# Shaping a minibinder against a Chloroflexota response regulator

The target was a response regulator transcription factor from Chloroflexota, or possibly one domain of it: MKFLVIEDNQQVVRDLSLCLYVRYPQSTIISTGDVEKGMGMLEIETPDLVMVDSSLPNIEILDLITRIREFSDVPLIVLSEGETDMDRARGLETGADEYVTKPFNPLELLAKIKALFRRTLGTGFALERDVYSAGRITVNLTTHEVMLSDKQIRLTPTEFRLLSELVINEGRVLTHRRLLEKVWGPEYVGDLNFTKKYIYRLRQKLGDDPDNPLIIRTERGVGYKLVRTP

The starting design was a 75-residue minibinder: SFNGVISAEEFKQFKKAVPITRKILREDGDKLSDEELMKKITEAVAKALKKVGDESIKEFIMDNLEMIFEILKAQ

Predicted complex (target, then binder):
Amino acid sequence: MKFLVIEDNQQVVRDLSLCLYVRYPQSTIISTGDVEKGMGMLEIETPDLVMVDSSLPNIEILDLITRIREFSDVPLIVLSEGETDMDRARGLETGADEYVTKPFNPLELLAKIKALFRRTLGTGFALERDVYSAGRITVNLTTHEVMLSDKQIRLTPTEFRLLSELVINEGRVLTHRRLLEKVWGPEYVGDLNFTKKYIYRLRQKLGDDPDNPLIIRTERGVGYKLVRTP
Amino acid sequence: SFNGVISAEEFKQFKKAVPITRKILREDGDKLSDEELMKKITEAVAKALKKVGDESIKEFIMDNLEMIFEILKAQ
Repeated sequence: MKFLVIEDNQQVVRDLSLCLYVRYPQSTIISTGDVEKGMGMLEIETPDLVMVDSSLPNIEILDLITRIREFSDVPLIVLSEGETDMDRARGLETGADEYVTKPFNPLELLAKIKALFRRTLGTGFALERDVYSAGRITVNLTTHEVMLSDKQIRLTPTEFRLLSELVINEGRVLTHRRLLEKVWGPEYVGDLNFTKKYIYRLRQKLGDDPDNPLIIRTERGVGYKLVRTP
Repeated sequence: SFNGVISAEEFKQFKKAVPITRKILREDGDKLSDEELMKKITEAVAKALKKVGDESIKEFIMDNLEMIFEILKAQ
């Protein structure tokens, strides 16, 4: 599990790192006070959760959230000095998942992180297994690890949820409506562009040719199906 | 150093306090009050840090014991 912290106050980074270590002792925590370096780390390191300070120099928090959401749906927590209800509403509407006021309460922060990871799994129901496989693809629902022929591949949280749903239901056609509801939520039902965008990304990361797919099959007008390869 | 945020020595000593706290919670958590547990944890960690010569490192660890206790107790 990997956390990215974009924060220029070293005391805050220290406090976060200690708090996260106690709950997630095997996690990796990467941090920077530089927005551009942080954006690069987000792209290259593919963290499971991002925390950003609302008061970073030379950028407005709403612009930073917008930049992150242009290419990532990673769980995003904003660390604030004390925001108004309007500021919080704007940030959440722009794409932040949670706000945490500094100085933070460790139990509150960890509870919010746990809740965001629970949403990533998209069920809340007991699944039969922690590990599911379809051909060369193995998905671990507990660790969020994905293997393709013994090589670990890195997925965004939304890509992971989408692939997991397809692997769990291997051989079944999952409708556009079901995928949108399970992966993004019921408010996104009917927006086919989200599904197409993420299917294209998954195909590329799995080595599945988008022009002649053999793993993730399109069932035109219906949805998508994951097929076990020989 | 841990990104220059936490020194390597600070983090090394912090890592020792976690299993001490977990062990005491496991063994005495049902028998002692929170106040008694914290006192026992503080004494055990202070003993484990006795050979650490840097008083700022000892102070750093002690300042964080309540956080460790509350997080582990909530698990």

The site centered on a target helix carrying V13, R14, S17, L18, C19, Y21 and V22. It was flanked by a hydrophobic patch of P106, L107 and L110, and by a strand containing T28, I29 and S31. The binder's helix 1 gathered around target Y21, its helix 3 reached from target R14 to the patch, and its N-terminal loop lay near the strand.

All structures, and all judgments of whether binding rose, fell or held, were computed rather than measured. Each variant was made from, and compared with, the working design, meaning the best one up to that point.

## The helical face and its margins

E10R+I71L appeared to impair predicted binding. In helix 3, I71 had nestled against target C19, V22, P106 and L110. Leucine gave up C19, reached L107 and made a backbone hydrogen bond to target R23. In helix 1, E10 had grazed target R14, whereas the like-charged arginine found no lasting partner. The binder shifted and its loop lost several contacts while forming others, and either mutation could have been responsible.

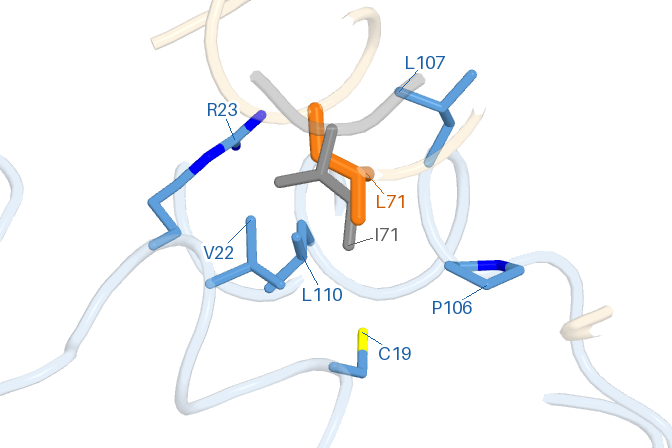
Binder I71L beside target C19, V22, R23, P106, L107 and L110, with the old side chain gray, the new one orange and target residues blue. Here and below, any dashes link polar atoms that lie close in one sampled model; a bond that most other predictions lack is treated as absent in the text.

Per the model, binding after V5A+F11L moved neither up nor down. Alanine in the loop kept valine's contacts with target V13 and R14 and added a backbone hydrogen bond to R14, while leucine took over from phenylalanine against target Y21. Neither larger side chain seemed essential, but the starting design stayed in place.

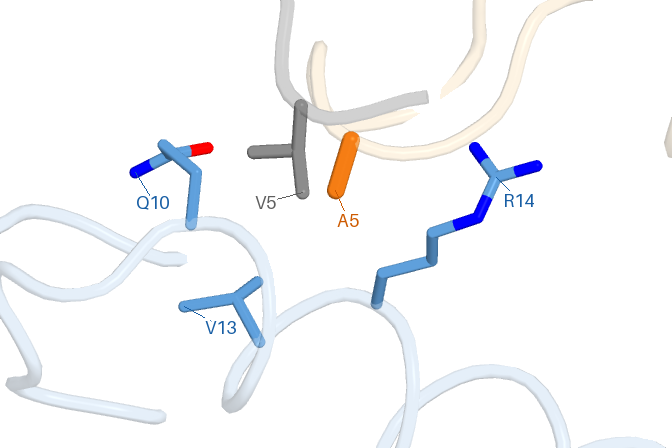
Binder V5A beside target Q10, V13 and R14.

Helix 1 was altered by F14M+K15P+R22N, and the binder's predicted grip loosened. F14 had spanned target L18, Y21 and V22, but methionine missed V22. Proline only brushed target Y21, where lysine had rested, and asparagine lost arginine's faint touch on target V22. Proline lacks the amide hydrogen that a helix uses, which may explain the accompanying shift in pose.

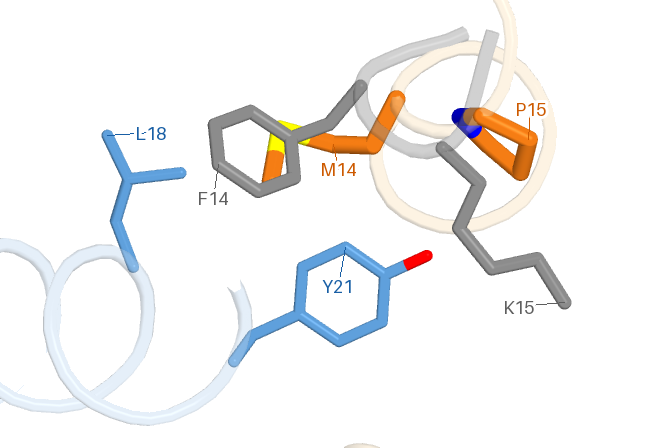
Binder F14M+K15P near target L18 and Y21, with the old binder laid onto the new pose.

The F60I+I71N mutant was expected to bind far less avidly than the working design. F60 had covered target R14 and L18, while I71 had held the hydrophobic patch. The variant could not be placed reliably, so its contacts were unknown. Putting a polar amide among nonpolar residues was a plausible cost, though F60I may also have contributed.

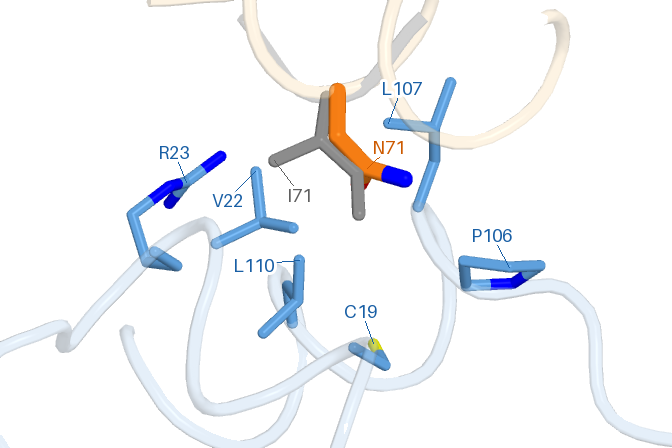
Binder I71N, laid onto the earlier design's pose, near target C19, V22, P106 and L110.

R22E+F60L appeared to improve modelled binding, and this variant became the working design. Leucine met target R14 and L18 as phenylalanine had, and glutamate lost arginine's slight contact with target V22. Binder I71 and Q75 also let go of target C19 and R23, respectively. These contacts did not explain the gain.

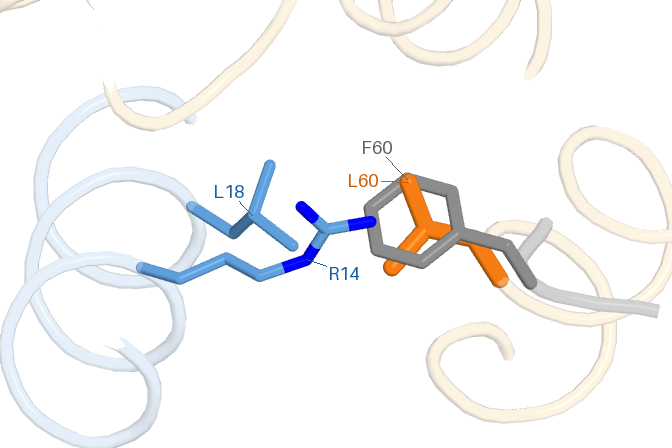
Binder F60L beside target R14 and L18.

Computed binding after K15F+E70T moved downward. The binder's lysine had lain against target Y21, but phenylalanine left that ring and only skimmed target P25. Threonine kept glutamate's contact with target L107. The pose shifted and binder I6 lost target R14, so a more hydrophobic side chain had not brought fuller packing.

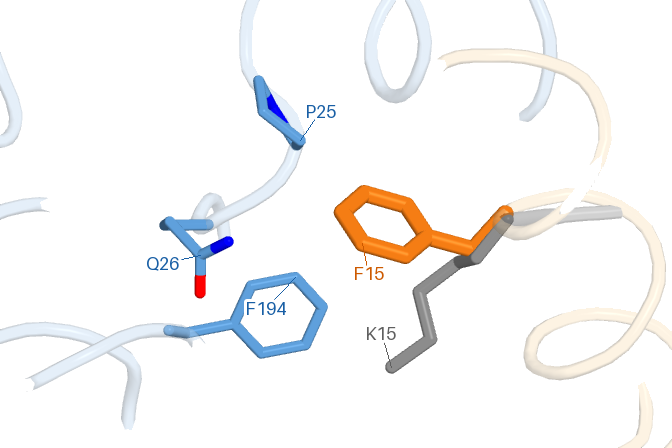
Binder K15F near target P25, Q26 and F194, with the old binder laid onto the new pose.

## The N-terminal loop and the two contact helices

The binder was altered by N3W+F11M, which left its predicted grip about as it was, and the pair was set aside. N3 had hovered near target V13, S17, I29 and S31, and tryptophan made similarly glancing contact with target I29 and K37. Methionine preserved the packing against target Y21, while binder E70 lost target L107.

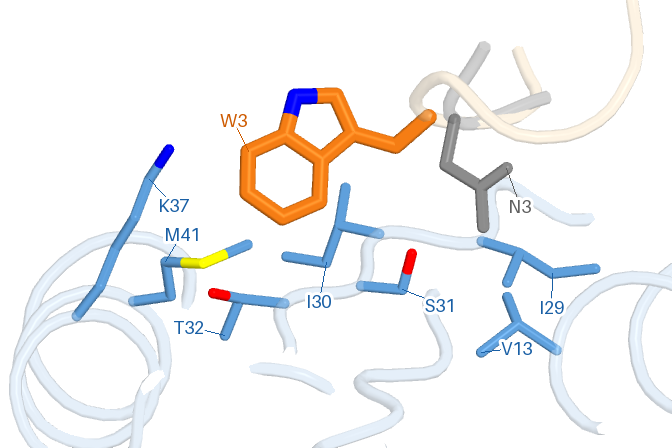
Binder N3W near target V13, I29, S31 and K37.

The V5A+L60F mutant was expected to bind much as the working design did, and was not kept. Alanine still met target V13 and R14, though without the backbone hydrogen bond, and phenylalanine covered target R14 and L18 as leucine had. Restoring F60 at no evident cost hinted that R22E had mattered earlier, although V5A clouded the comparison.

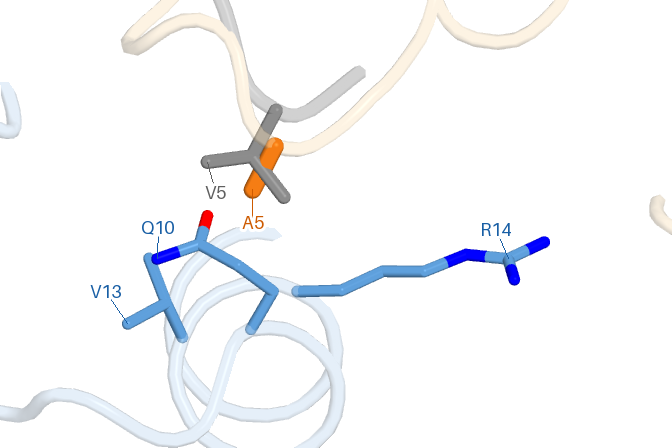
Binder V5A with target Q10, V13 and R14.

F2P+E66R+I71V appeared to strengthen predicted binding, and all three mutations were carried forward. Proline gave up phenylalanine's contacts with target S17 and I29, and binder position 66 had no stable partner before or after. Valine kept target V22 and L110 while trading P106 for R23, and binder M67 gained target V22. Helix 3 may have settled more comfortably, but no single mutation could be credited.

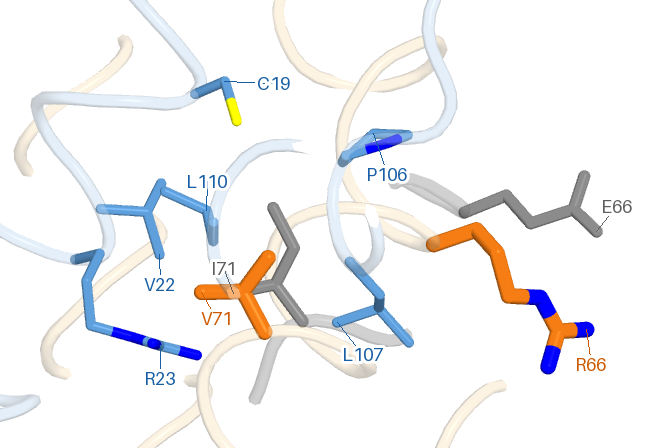
Binder E66R+I71V with target V22, R23, P106 and L110.

Per the model, binding after N3W+V5H+L72F moved sharply downward. Unlike the loosely placed asparagine, tryptophan lay against target Y21 and I29 and made a backbone hydrogen bond to S17. Histidine, however, lost valine's packing and hydrogen bond with target R14. Phenylalanine kept leucine's contact with target V22, but neighboring binder V71 lost target R23. Extra bulk at binder position 5 or 72 may have been the problem.

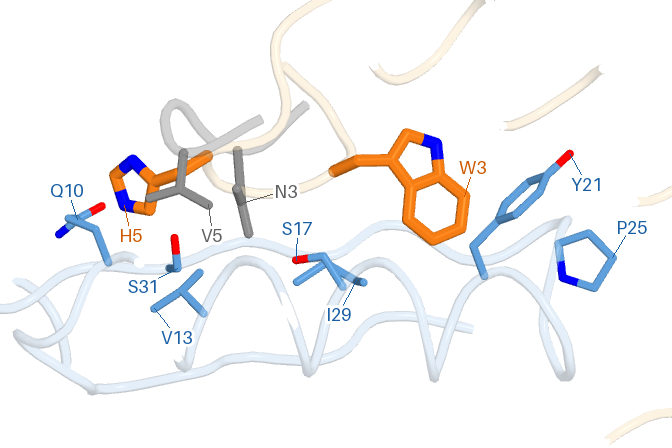
Binder N3W+V5H near target Q10, V13, S17, Y21 and I29, with the old binder laid onto the new pose.

## Around the target strand

The binder was again altered by N3W+F11M. Its predicted grip tightened, making this the working design. Methionine replaced phenylalanine against target Y21, and W3 exchanged asparagine's light contacts for a backbone hydrogen bond to target S17. Binder P2 and G4 now paired their backbones with that of target I29, although binder V5 lost its hydrogen bond to target R14. The same mutations had been neutral before F2P+E66R+I71V, so context mattered. Perhaps removing F2 had freed the loop to lie along the strand.

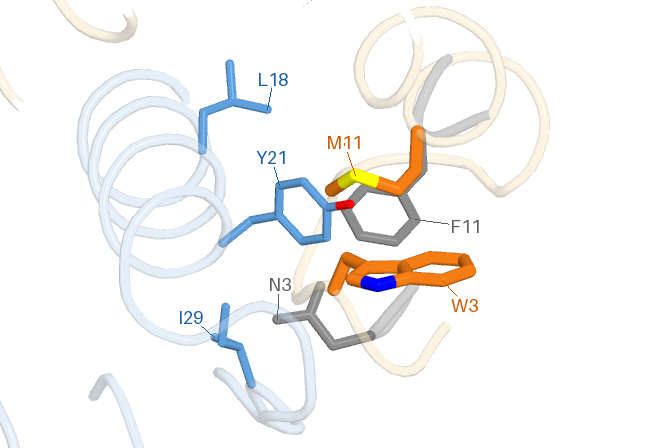
Binder N3W+F11M near target L18, Y21 and I29, with the old binder laid onto the new pose.

The P2A+L60E mutant was predicted to bind far less avidly than the working design. Glutamate formed a salt bridge with target R14 but abandoned leucine's contact with target L18. Alanine made no lasting contact, and the loop lost its hydrogen bonds to target I29 and S17. The new charge pair apparently could not repay these losses.

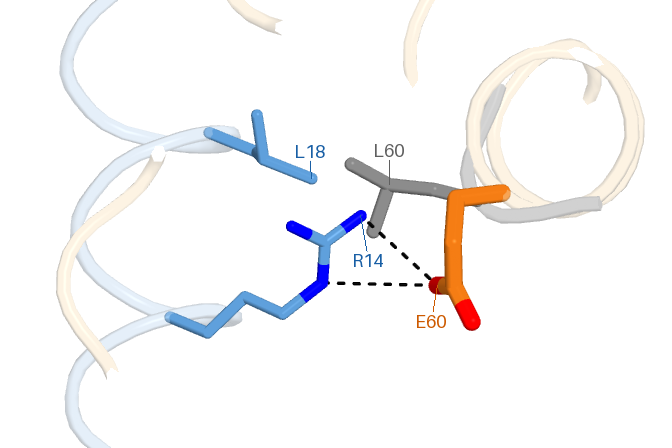
Binder L60E beside target R14 and L18.

G4P+V5G appeared to improve computed binding, and both mutations were kept. G4 had offered a backbone hydrogen bond to target I29, whereas proline fitted against target V13, I29 and S31 and made a backbone hydrogen bond to S17. G5 retained little of valine's contact with target V13 and R14, but binder P2 gained target T28, and W3 settled against target S17 and L20. A rigid proline beside a flexible glycine may have helped the loop seat itself.

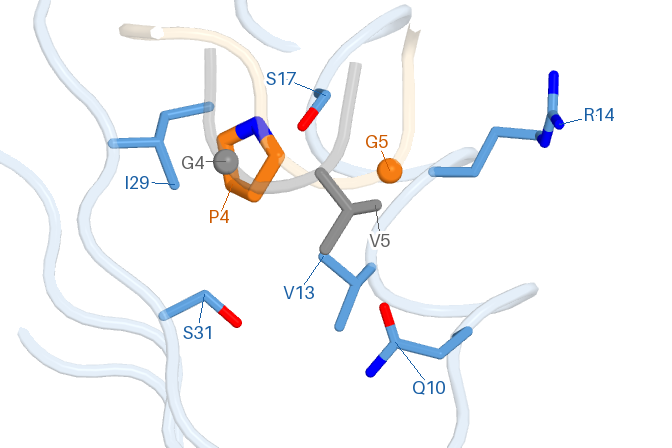
Binder G4P+V5G near target V13, R14, S17, I29 and S31.

Modelled binding after P2N+G5A+V71I moved neither up nor down, so the working design stood. Asparagine preserved proline's contact with target T28 and its backbone pairing with I29, suggesting that proline was not required there. Alanine sat more fully against target V13 and R14 than glycine had. Isoleucine, like valine, met target V22 and L110, though binder M67 lost V22.

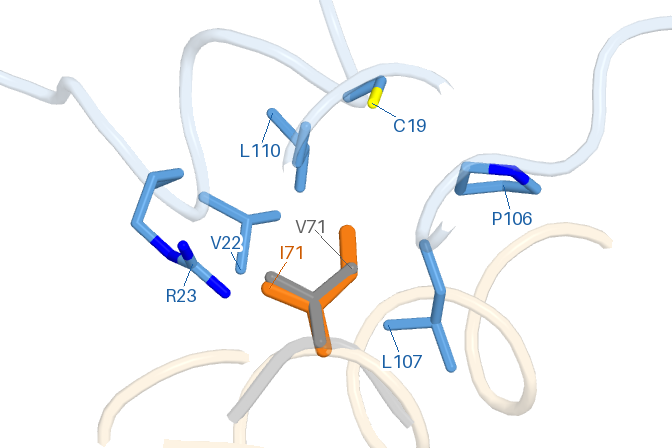
Binder V71I with target V22, R23, P106 and L110.

The binder was altered by W3N+P4G, and its predicted grip loosened. Tryptophan had spread across target S17, L20, Y21, P25 and I29, while asparagine supplied only backbone pairing with I29. Glycine scarcely reached the surface that proline had covered, and binder P2 lost the strand. New hydrogen bonds, including those from binder S1 to target S31, seemed a poor exchange for the lost packing.

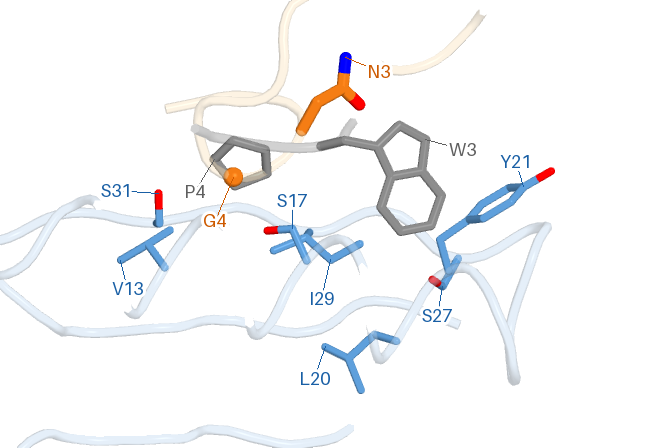
Binder W3N+P4G near target V13, S17, L20, Y21, I29 and S31, with the old binder laid onto the new pose.

## The interface as a whole

The best design was the one reached with G4P+V5G. It carried F2P+N3W+G4P+V5G+F11M+R22E+F60L+E66R+I71V and was predicted to bind far better than the start, with a confidently modelled interface.

Its sequence was: SPWPGISAEEMKQFKKAVPITEKILREDGDKLSDEELMKKITEAVAKALKKVGDESIKELIMDNLRMIFEVLKAQ

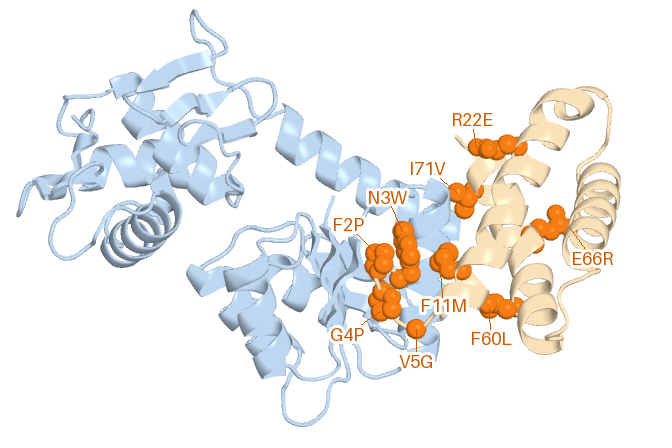
The final complex, with the target pale blue, the binder pale orange and side chains that differ from the start as orange spheres.

The predictions favored a binder loop that paired its backbone with target I29 through position 2, where proline or asparagine served, and that covered the adjoining surface with W3 and P4. Binder position 5 accepted small side chains.

In helix 1, they favored keeping F14 over target L18, Y21 and V22, with K15 and the untested V18 against Y21. Binder position 11 accepted phenylalanine, leucine or methionine, and E10 ended in a salt bridge with target R14. In helix 3, they favored leucine or phenylalanine at position 60, near target R14 and L18, and valine or isoleucine at position 71, against target V22 and L110. Binder M67 and L72 completed this nonpolar face.

The largest predicted losses came with a charged or polar residue at binder position 60 or 71, or with added bulk at positions 5 and 72. Variants carrying I71L or replacing K15 also fared worse. Each of these changes came alongside others, so they stood as likely things to avoid rather than proven causes.